# Reading a nanobody interface, one substitution after another

The target was a bacterial antibiotic biosynthesis monooxygenase: MERREFLAALGTAAAVSSTSQVFAQTGGGSHQKVNVALFVRLEAKPGKEADVAEFLKGGLPLAEAEPATIAWFGVRLGPSTFAIFDAFPDEAGRQAHLAGKVAAVLMAKAGDLLAEPPSIQKADVLASKLPG

The starting binder was a nanobody (VHH): QVQLVESGGGMVQPGGSLRLSCAASGFTFSNYLMSWVRRAPGKGPEWVSTISGSGESTSYADSVKGRFTISRDNAKNTLYLQMNSLKPEDTALYYCARLDIGEGFIATYHWGQGTQVTVSS

Computed backbone of the complex, before any changes:
């Protein structure tokens, strides 16, 4: 078991009241665990906001069909700003999602729906809480 | 510099088959997802199929699933699309596309020049 949290990973403070920590994997091997993610930002064209919202809602069945897409959120951040956050066990799962239907339809529709190309940022998952 | 060159298009009767190729150069081919996208006369782009860099994950549009097969040969830097049971609605200019995530995480396609597929009697 890793030592208790070091606040040096969060800064120079010595306080230990945080529940956050950097993990090495131990135990819990039977649970779905996520280690990598994507953050996707979508800016709708004027007048296309409802179409982007519908695209995101329609993405859920496609994401549910992807075994390595462990978590998937289509969200609205403002009147014209939307996002997708999703998470995967490893790089292979992230690549399967990027090769999947959600990403493909997004890229095909981007010119019609979005004021600018999608922003797709790869991320490492530092901490997560998922059901089960 | 990145180049994608499609070939293998042509005229074919309904029910026929064609195999498209895309020769890639100027980048490490196996590191990139690759897609086929088509544009029919008077229509916008329509996604056809995508394959992961390793070739282990593939996906298809519903309109082509079961008839088209995407594959890649990473040793030859070549992407393929095997098209069987062709229909008149498959008539389009077919593009090889590489997904690029550039500065600021901006996602765009880098396109080839396209190869024409015409399905008619």
């Amino acid at each position: 078991m890793e030592r208790r949290e070091f606040l040096a990973a969060l800064g120079t403070a010595a306080a230990v009241s945080s529940t956050s920590q950097v993990f090495a994997q131990t135990g819990g091997g039977s649970h779905q665990k996520v280690n990598v993610a994507l953050f996707v930002r979508l800016e709708a064209k004027p007048g296309k906001e409802a179409d982007v919202a519908e695209f995101l809602k329609g993405g859920l069945p496609l994401a549910e069909a992807e075994p390595a897409t462990i978590a998937w959120f289509g969200v609205r951040l403002g009147p014209s700003t939307f996002a997708i956050f999703d998470a995967f066990p490893d790089e292979a799962g992230r690549q399967a999602h990027l090769a999947g239907k959600v990403a493909a339809v997004l890229m095909a529709k981007a010119g019609d729906l979005l004021a600018e190309p999608p922003s797709i940022q790869k991320a490492d998952v530092l901490a997560s809480k998922l059901p089960g | 510099q990145v180049q994608l060159v499609e070939s293998g298009g042509g005229m074919v009767q309904p029910g026929g088959s064609l195999r498209l190729s895309c020769a890639a150069s100027g980048f490490t081919f196996s590191n990139y997802l690759m897609s086929w996208v088509r544009r029919a006369p008077g229509k916008g782009p329509e996604w056809v199929s995508t394959i992961s860099g390793s070739g282990e994950s593939t996906s298809y549009a519903d309109s082509v699933k079961g008839r088209f097969t995407i594959s890649r040969d990473n040793a030859k830097n070549t992407l393929y699309l095997q098209m069987n049971s062709l229909k008149p609605e498959d008539t389009a200019l077919y593009y090889c596309a590489r997904l690029d995530i550039g500065e600021g995480f901006i996602a765009t396609y880098h396109w080839g020049q396209g190869t024409q597929v015409t399905v008619s009697s």

Every binding outcome here was computed from a predicted structure, and nothing was measured. Residues are numbered sequentially along each chain, without an antibody numbering scheme.

The site had two parts. One was a largely helical stretch of the target from Q95 to M107, met by the nanobody's three CDR loops and part of its framework. The other was a loop and strand around target P117 to Q121, which lay alongside CDR3. In each round, a script made one or two substitutions in the incumbent, the best design so far, and the variant was compared with it.

## CDR3 around the target's methionine

Round 1 made Y109V in CDR3, and predicted affinity decreased sharply. The tyrosine had rested against target M107, whereas the valine variant could not be placed reliably on the target. Methionine's flexible, sulfur-containing side chain often sits well against an aromatic face, and a short, branched valine probably could not supply that surface.

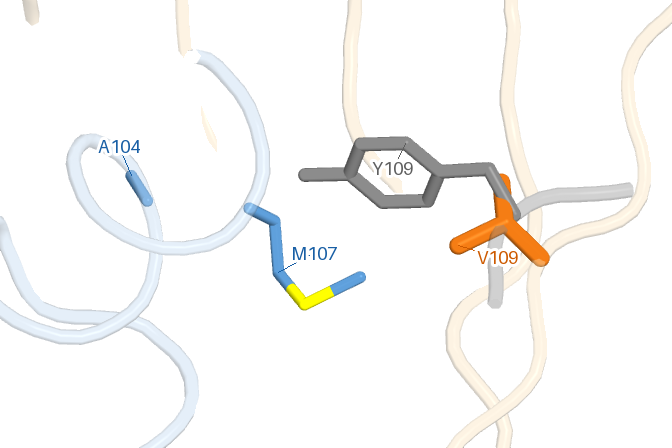
Y109V laid onto the earlier pose, with the old side chain in gray, the new one in orange and target A104 and M107 in blue. Each close-up shows one of several predicted models, with close polar atoms joined by dashes; the text goes by what most predictions agree on, which may be fewer bonds.

Round 2 tried Y109H, and computed binding went down steeply. No dependable binding arrangement emerged in place of the one with tyrosine on target M107. Histidine is aromatic but smaller and more polar, which suggested that a ring alone was not enough.

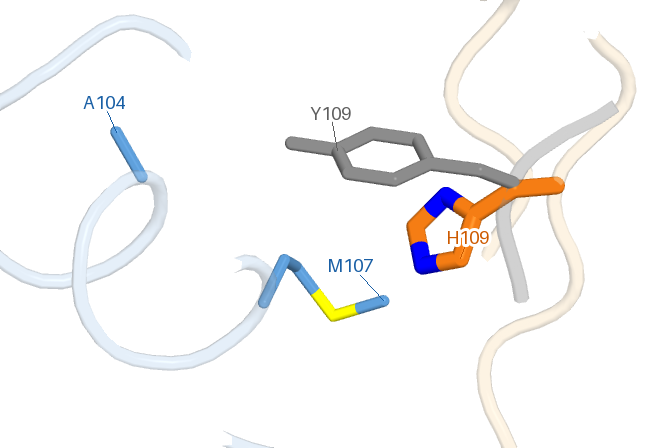
Y109H overlaid on the earlier pose, beside target A104 and M107.

In round 3, the CDR3 substitution L99F was predicted to bind better. Leucine and phenylalanine both touched target M107, so the gain involved no new partner. The broader, flatter ring may have covered the same methionine more fully. The L99F variant became the incumbent.

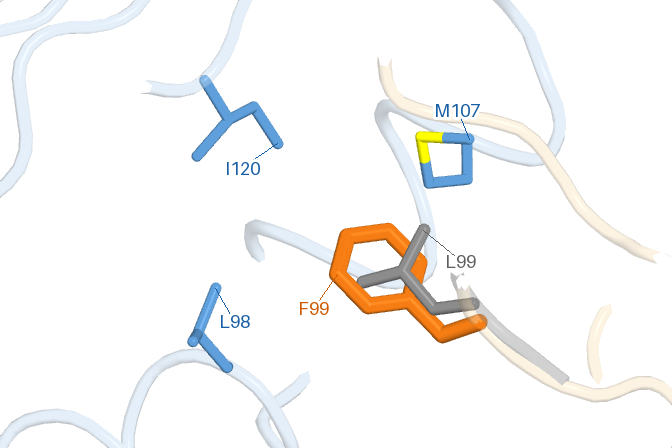
L99F with target L98, M107 and I120.

## CDR1 and CDR2 on the helical stretch

Round 4 introduced L33M in CDR1, and the predicted effect was negative. Methionine kept leucine's contacts with target L98 and A99, but the nanobody shifted. Framework V37 and P45 picked up target A108 and D112, while CDR2 residues S57 and S59 lost their packing against target A96 and G100. The longer, more flexible side chain may have seated the binder less favorably, and leucine stayed.

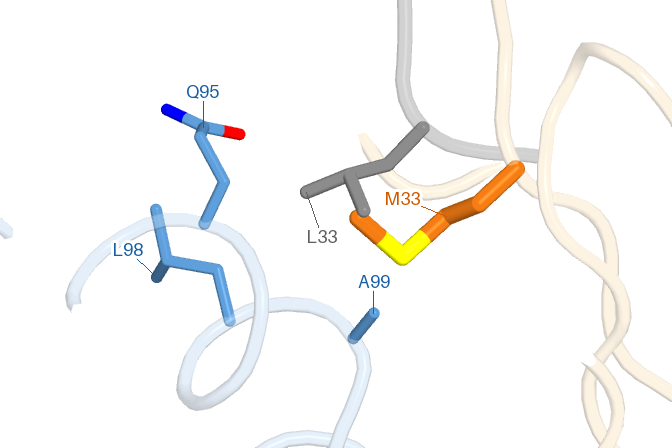
L33M next to target Q95, L98 and A99.

Round 5 tested S52I in CDR2, which was expected to reduce affinity greatly. Serine had only grazed target A99, yet with isoleucine the binder's placement became uncertain. A residue that makes little contact can still have little room, and a bulky hydrophobic group may have crowded the helix.

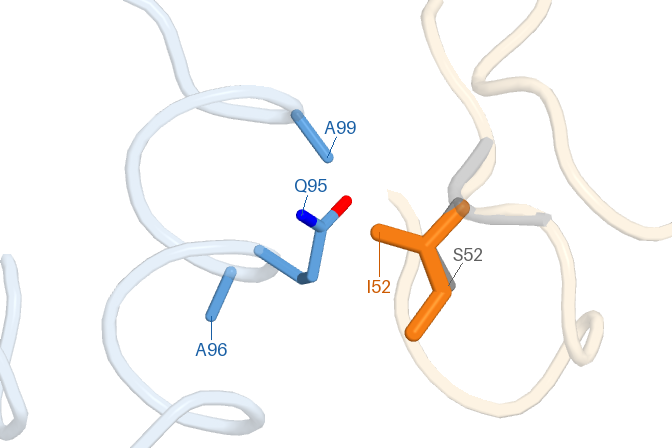
S52I superimposed on the earlier pose, near target Q95, A96 and A99.

## CDR3 along the target strand

With A107V in round 6, predicted affinity decreased by a wide margin. The binder's alanine had nestled among target M107, P118 and I120, and its backbone had hydrogen-bonded to that of P118. The valine variant gave no trustworthy complex. Two extra methyl groups were probably hard to accommodate where the chains approached so closely.

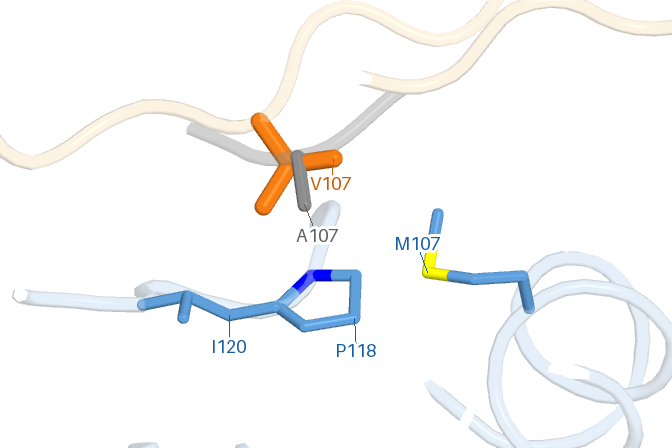
A107V among target M107, P118 and I120.

Round 7 made G104A in the binder, and computed binding was essentially unchanged. Glycine and alanine each only brushed target S119, although the overall pose moved. An added methyl seemed to matter little at this peripheral spot, and the incumbent kept its glycine.

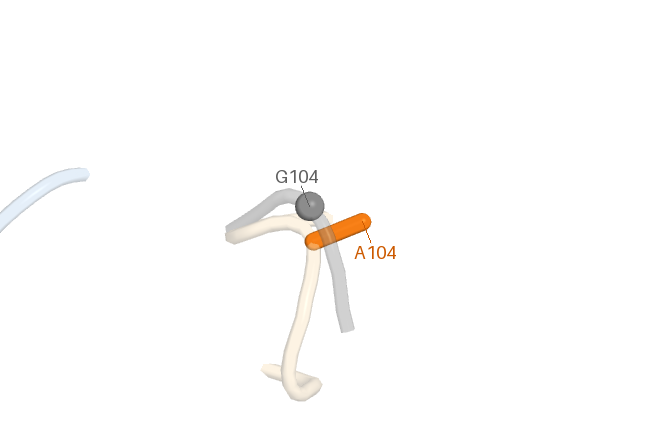
G104A, with no target residue close enough to be drawn.

Round 8 tried A107I, which was predicted to bind far worse. Alanine's packing and its backbone bond to target P118 gave way to an unresolved binding mode. Like valine, isoleucine branches right next to the backbone, so the result strengthened the inference that space here was tight.

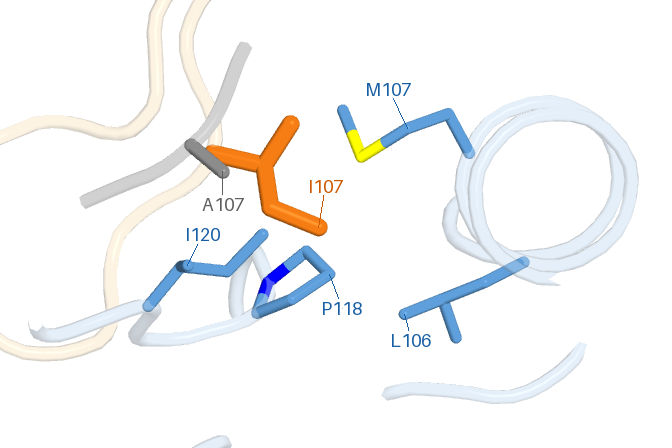
A107I laid onto the earlier pose, with target L106, M107, P118 and I120.

## Side chains facing the helices

In round 9, S52W had a strongly negative predicted effect. Where serine had sat at the fringe of target A99, tryptophan left the nanobody without a well-defined position. Both an aliphatic and an aromatic replacement had now fared badly, pointing to excess bulk or the loss of serine's polarity.

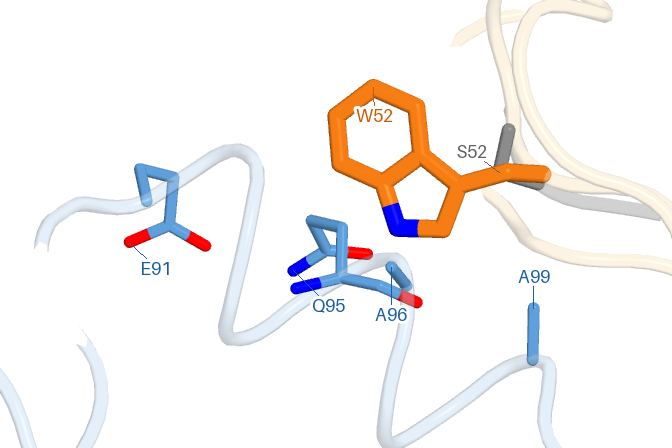
S52W overlaid on the earlier pose, with target E91, Q95, A96 and A99.

Round 10 brought Y109I, and computed binding went far down. The prediction offered no reliable counterpart to tyrosine's contact with target M107. Isoleucine is strongly hydrophobic, so greasiness alone appeared insufficient. Taken with valine and histidine, it suggested a need for the reach and breadth of a large ring.

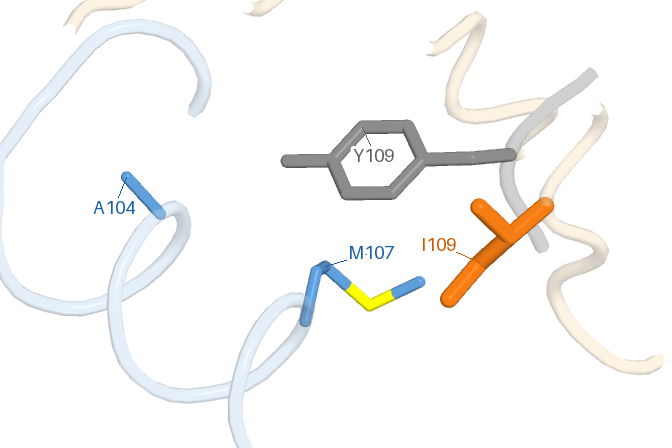
Y109I beside target A104 and M107.

Round 11 made L33H, and predicted affinity decreased markedly. Leucine had lain against target L98 and A99, but the histidine variant did not settle convincingly on the site. Those two nonpolar side chains offer no hydrogen-bond partners, which may have made histidine's nitrogens costly to bury.

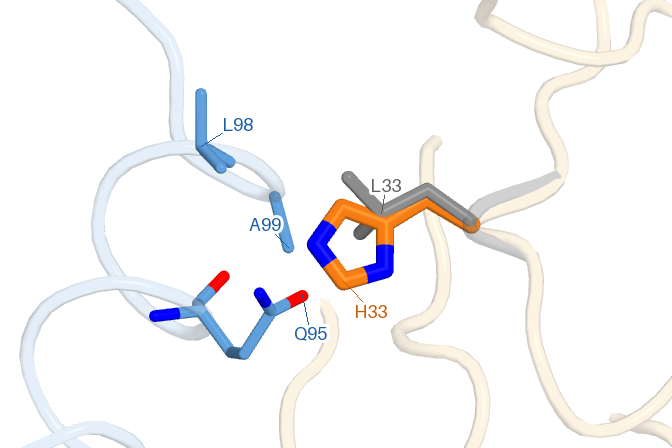
L33H superimposed on the earlier pose, facing target Q95, L98 and A99.

L33A, in round 12, was expected to reduce affinity substantially. This variant also lacked a credible bound arrangement. Alanine is nonpolar, but its lone methyl probably fell short of the surface that leucine had covered on target L98 and A99. The incumbent still differed from the start only by L99F.

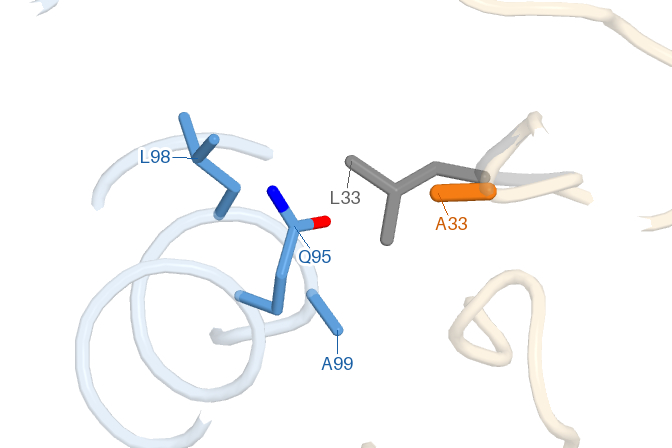
L33A laid onto the earlier pose, facing target Q95, L98 and A99.

## The target's loop, strand and neighboring helix

Round 13 introduced I106F in CDR3, and computed binding went up sharply. Isoleucine had contacted only target P117. Phenylalanine kept that contact and also reached target E116 and S119, with a shift in pose. Aromatic rings often stack well on proline, and this one plausibly spread over more of the loop and adjoining strand. I106F joined L99F in the incumbent.

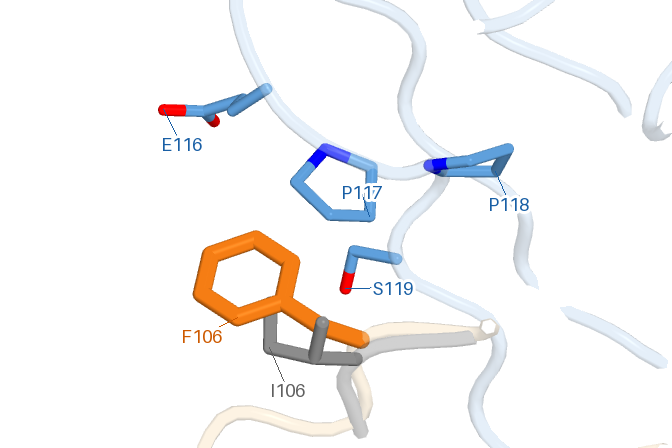
I106F against target E116, P117, P118 and S119.

Round 14 combined L33I+F105Y, and the predicted effect was positive. In CDR1, isoleucine held on to target L98 but gave up leucine's contact with target A99. In CDR3, tyrosine did what phenylalanine had done, leaning on target Q121 and forming a backbone-to-backbone hydrogen bond with target I120. These contacts did not explain the gain, and neither substitution was tested alone, so the credit could not be divided. Both were carried forward.

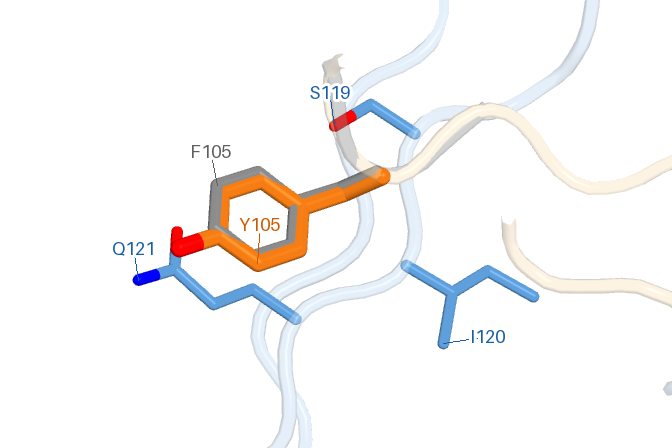
The F105Y substitution with target S119, I120 and Q121.

In round 15, the CDR2 substitution S59W was predicted to bind much worse. Serine had hydrogen-bonded to the backbone of target A99 and sat against target G100, while the tryptophan variant had no reliable placement. Glycine lets a partner come very near the main chain, a setting suited to a small hydroxyl. Tryptophan removed that hydroxyl and added bulk, and either change could have been responsible.

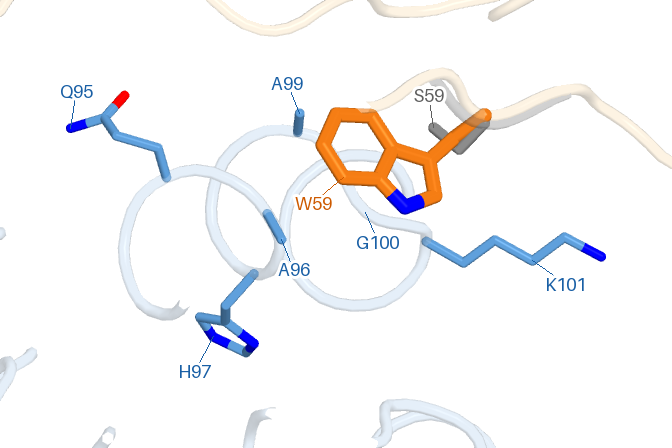
S59W overlaid on the earlier pose, with target Q95, A96, H97, A99, G100 and K101.

## Packing near target P117 and L98

Round 16 paired A107V+T108K in CDR3, and predicted affinity decreased steeply. Valine retained alanine's contacts with target M107 and I120 and the backbone bond to target P118, and it added packing on that proline. Lysine, however, found no stable partner where threonine had touched target P117, and binder F99 lost its contact with target M107.

Valine could therefore be modelled in the site, perhaps at the expense of nearby packing. A107V alone had been very unfavorable in an earlier incumbent, which made it a plausible contributor, but lysine's share remained unknown. Neither substitution was kept.

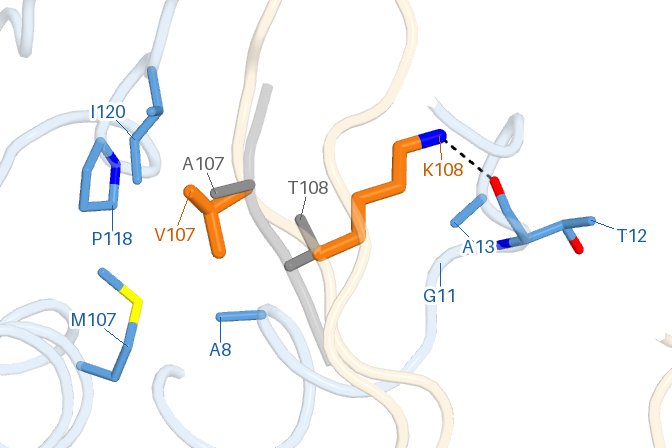
A107V+T108K with the old binder laid onto the new pose, showing target A8, G11, T12, A13, M107, P118 and I120.

Round 17 made I33V in CDR1, and computed binding went down. Valine touched target A99 as well as isoleucine's partner, L98. Binder S52 and G53 also gained contacts with target Q95, the latter a backbone hydrogen bond, and binder I101 reached target L98.

Across the site, though, binder Y105 lost both its backbone bond to target I120 and its packing on Q121, and binder T108 left target P117. The shorter side chain may have drawn the nanobody toward the helix at the cost of more valuable contacts along the loop and strand. Isoleucine stayed.

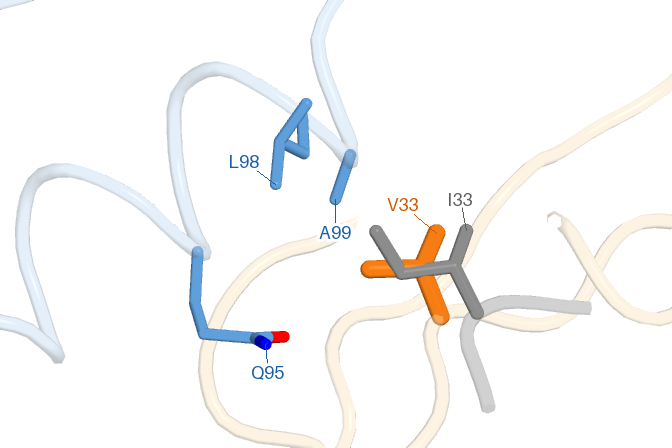
I33V near target Q95, L98 and A99.

Round 18 tested T108F, which was expected to reduce affinity. Threonine had packed against target P117, whereas phenylalanine lost that contact and only skimmed target M107. The ring apparently could not use the space that suited the compact threonine, even though phenylalanine had been favorable one position earlier in the chain. The incumbent was retained.

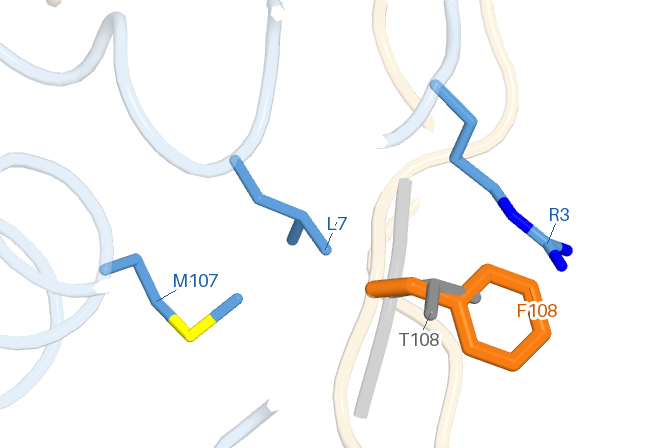
T108F with the old binder laid onto the new pose, showing target R3, L7 and M107.

## The interface as a whole

The best design was the round 14 variant, carrying L33I+L99F+F105Y+I106F: QVQLVESGGGMVQPGGSLRLSCAASGFTFSNYIMSWVRRAPGKGPEWVSTISGSGESTSYADSVKGRFTISRDNAKNTLYLQMNSLKPEDTALYYCARFDIGEGYFATYHWGQGTQVTVSS

It was predicted to bind far better than the starting nanobody, and its interface was modelled with confidence.

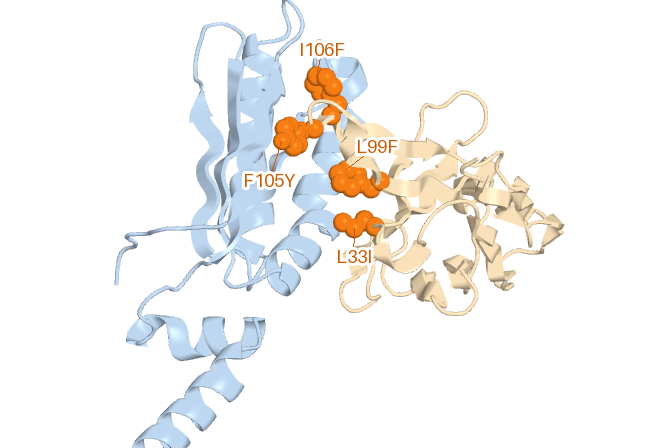
The whole final complex, with the target in pale blue, the binder in pale orange and the side chains that differ from the start as orange spheres.

The predictions favored large aromatic side chains at binder positions 99 and 109, against target M107, and at position 106, over target P117. They also favored a CDR3 lying close to the target's loop and strand, with backbone hydrogen bonds from binder Y105 to target I120 and from binder A107 to target P118. That arrangement did best with a small alanine at 107 and a compact threonine at 108.

On the helical side, the preference was for leucine or isoleucine at binder position 33, against target L98, and for serines at 52 and 59. Framework W47 packed against target K101 and A104, and binder D62 formed a salt bridge with that lysine, although neither was varied.

For predicted affinity, the changes to avoid were added bulk at binder positions 52, 59, 107 and 108, smaller replacements for Y109, and shorter, polar or more flexible side chains at 33.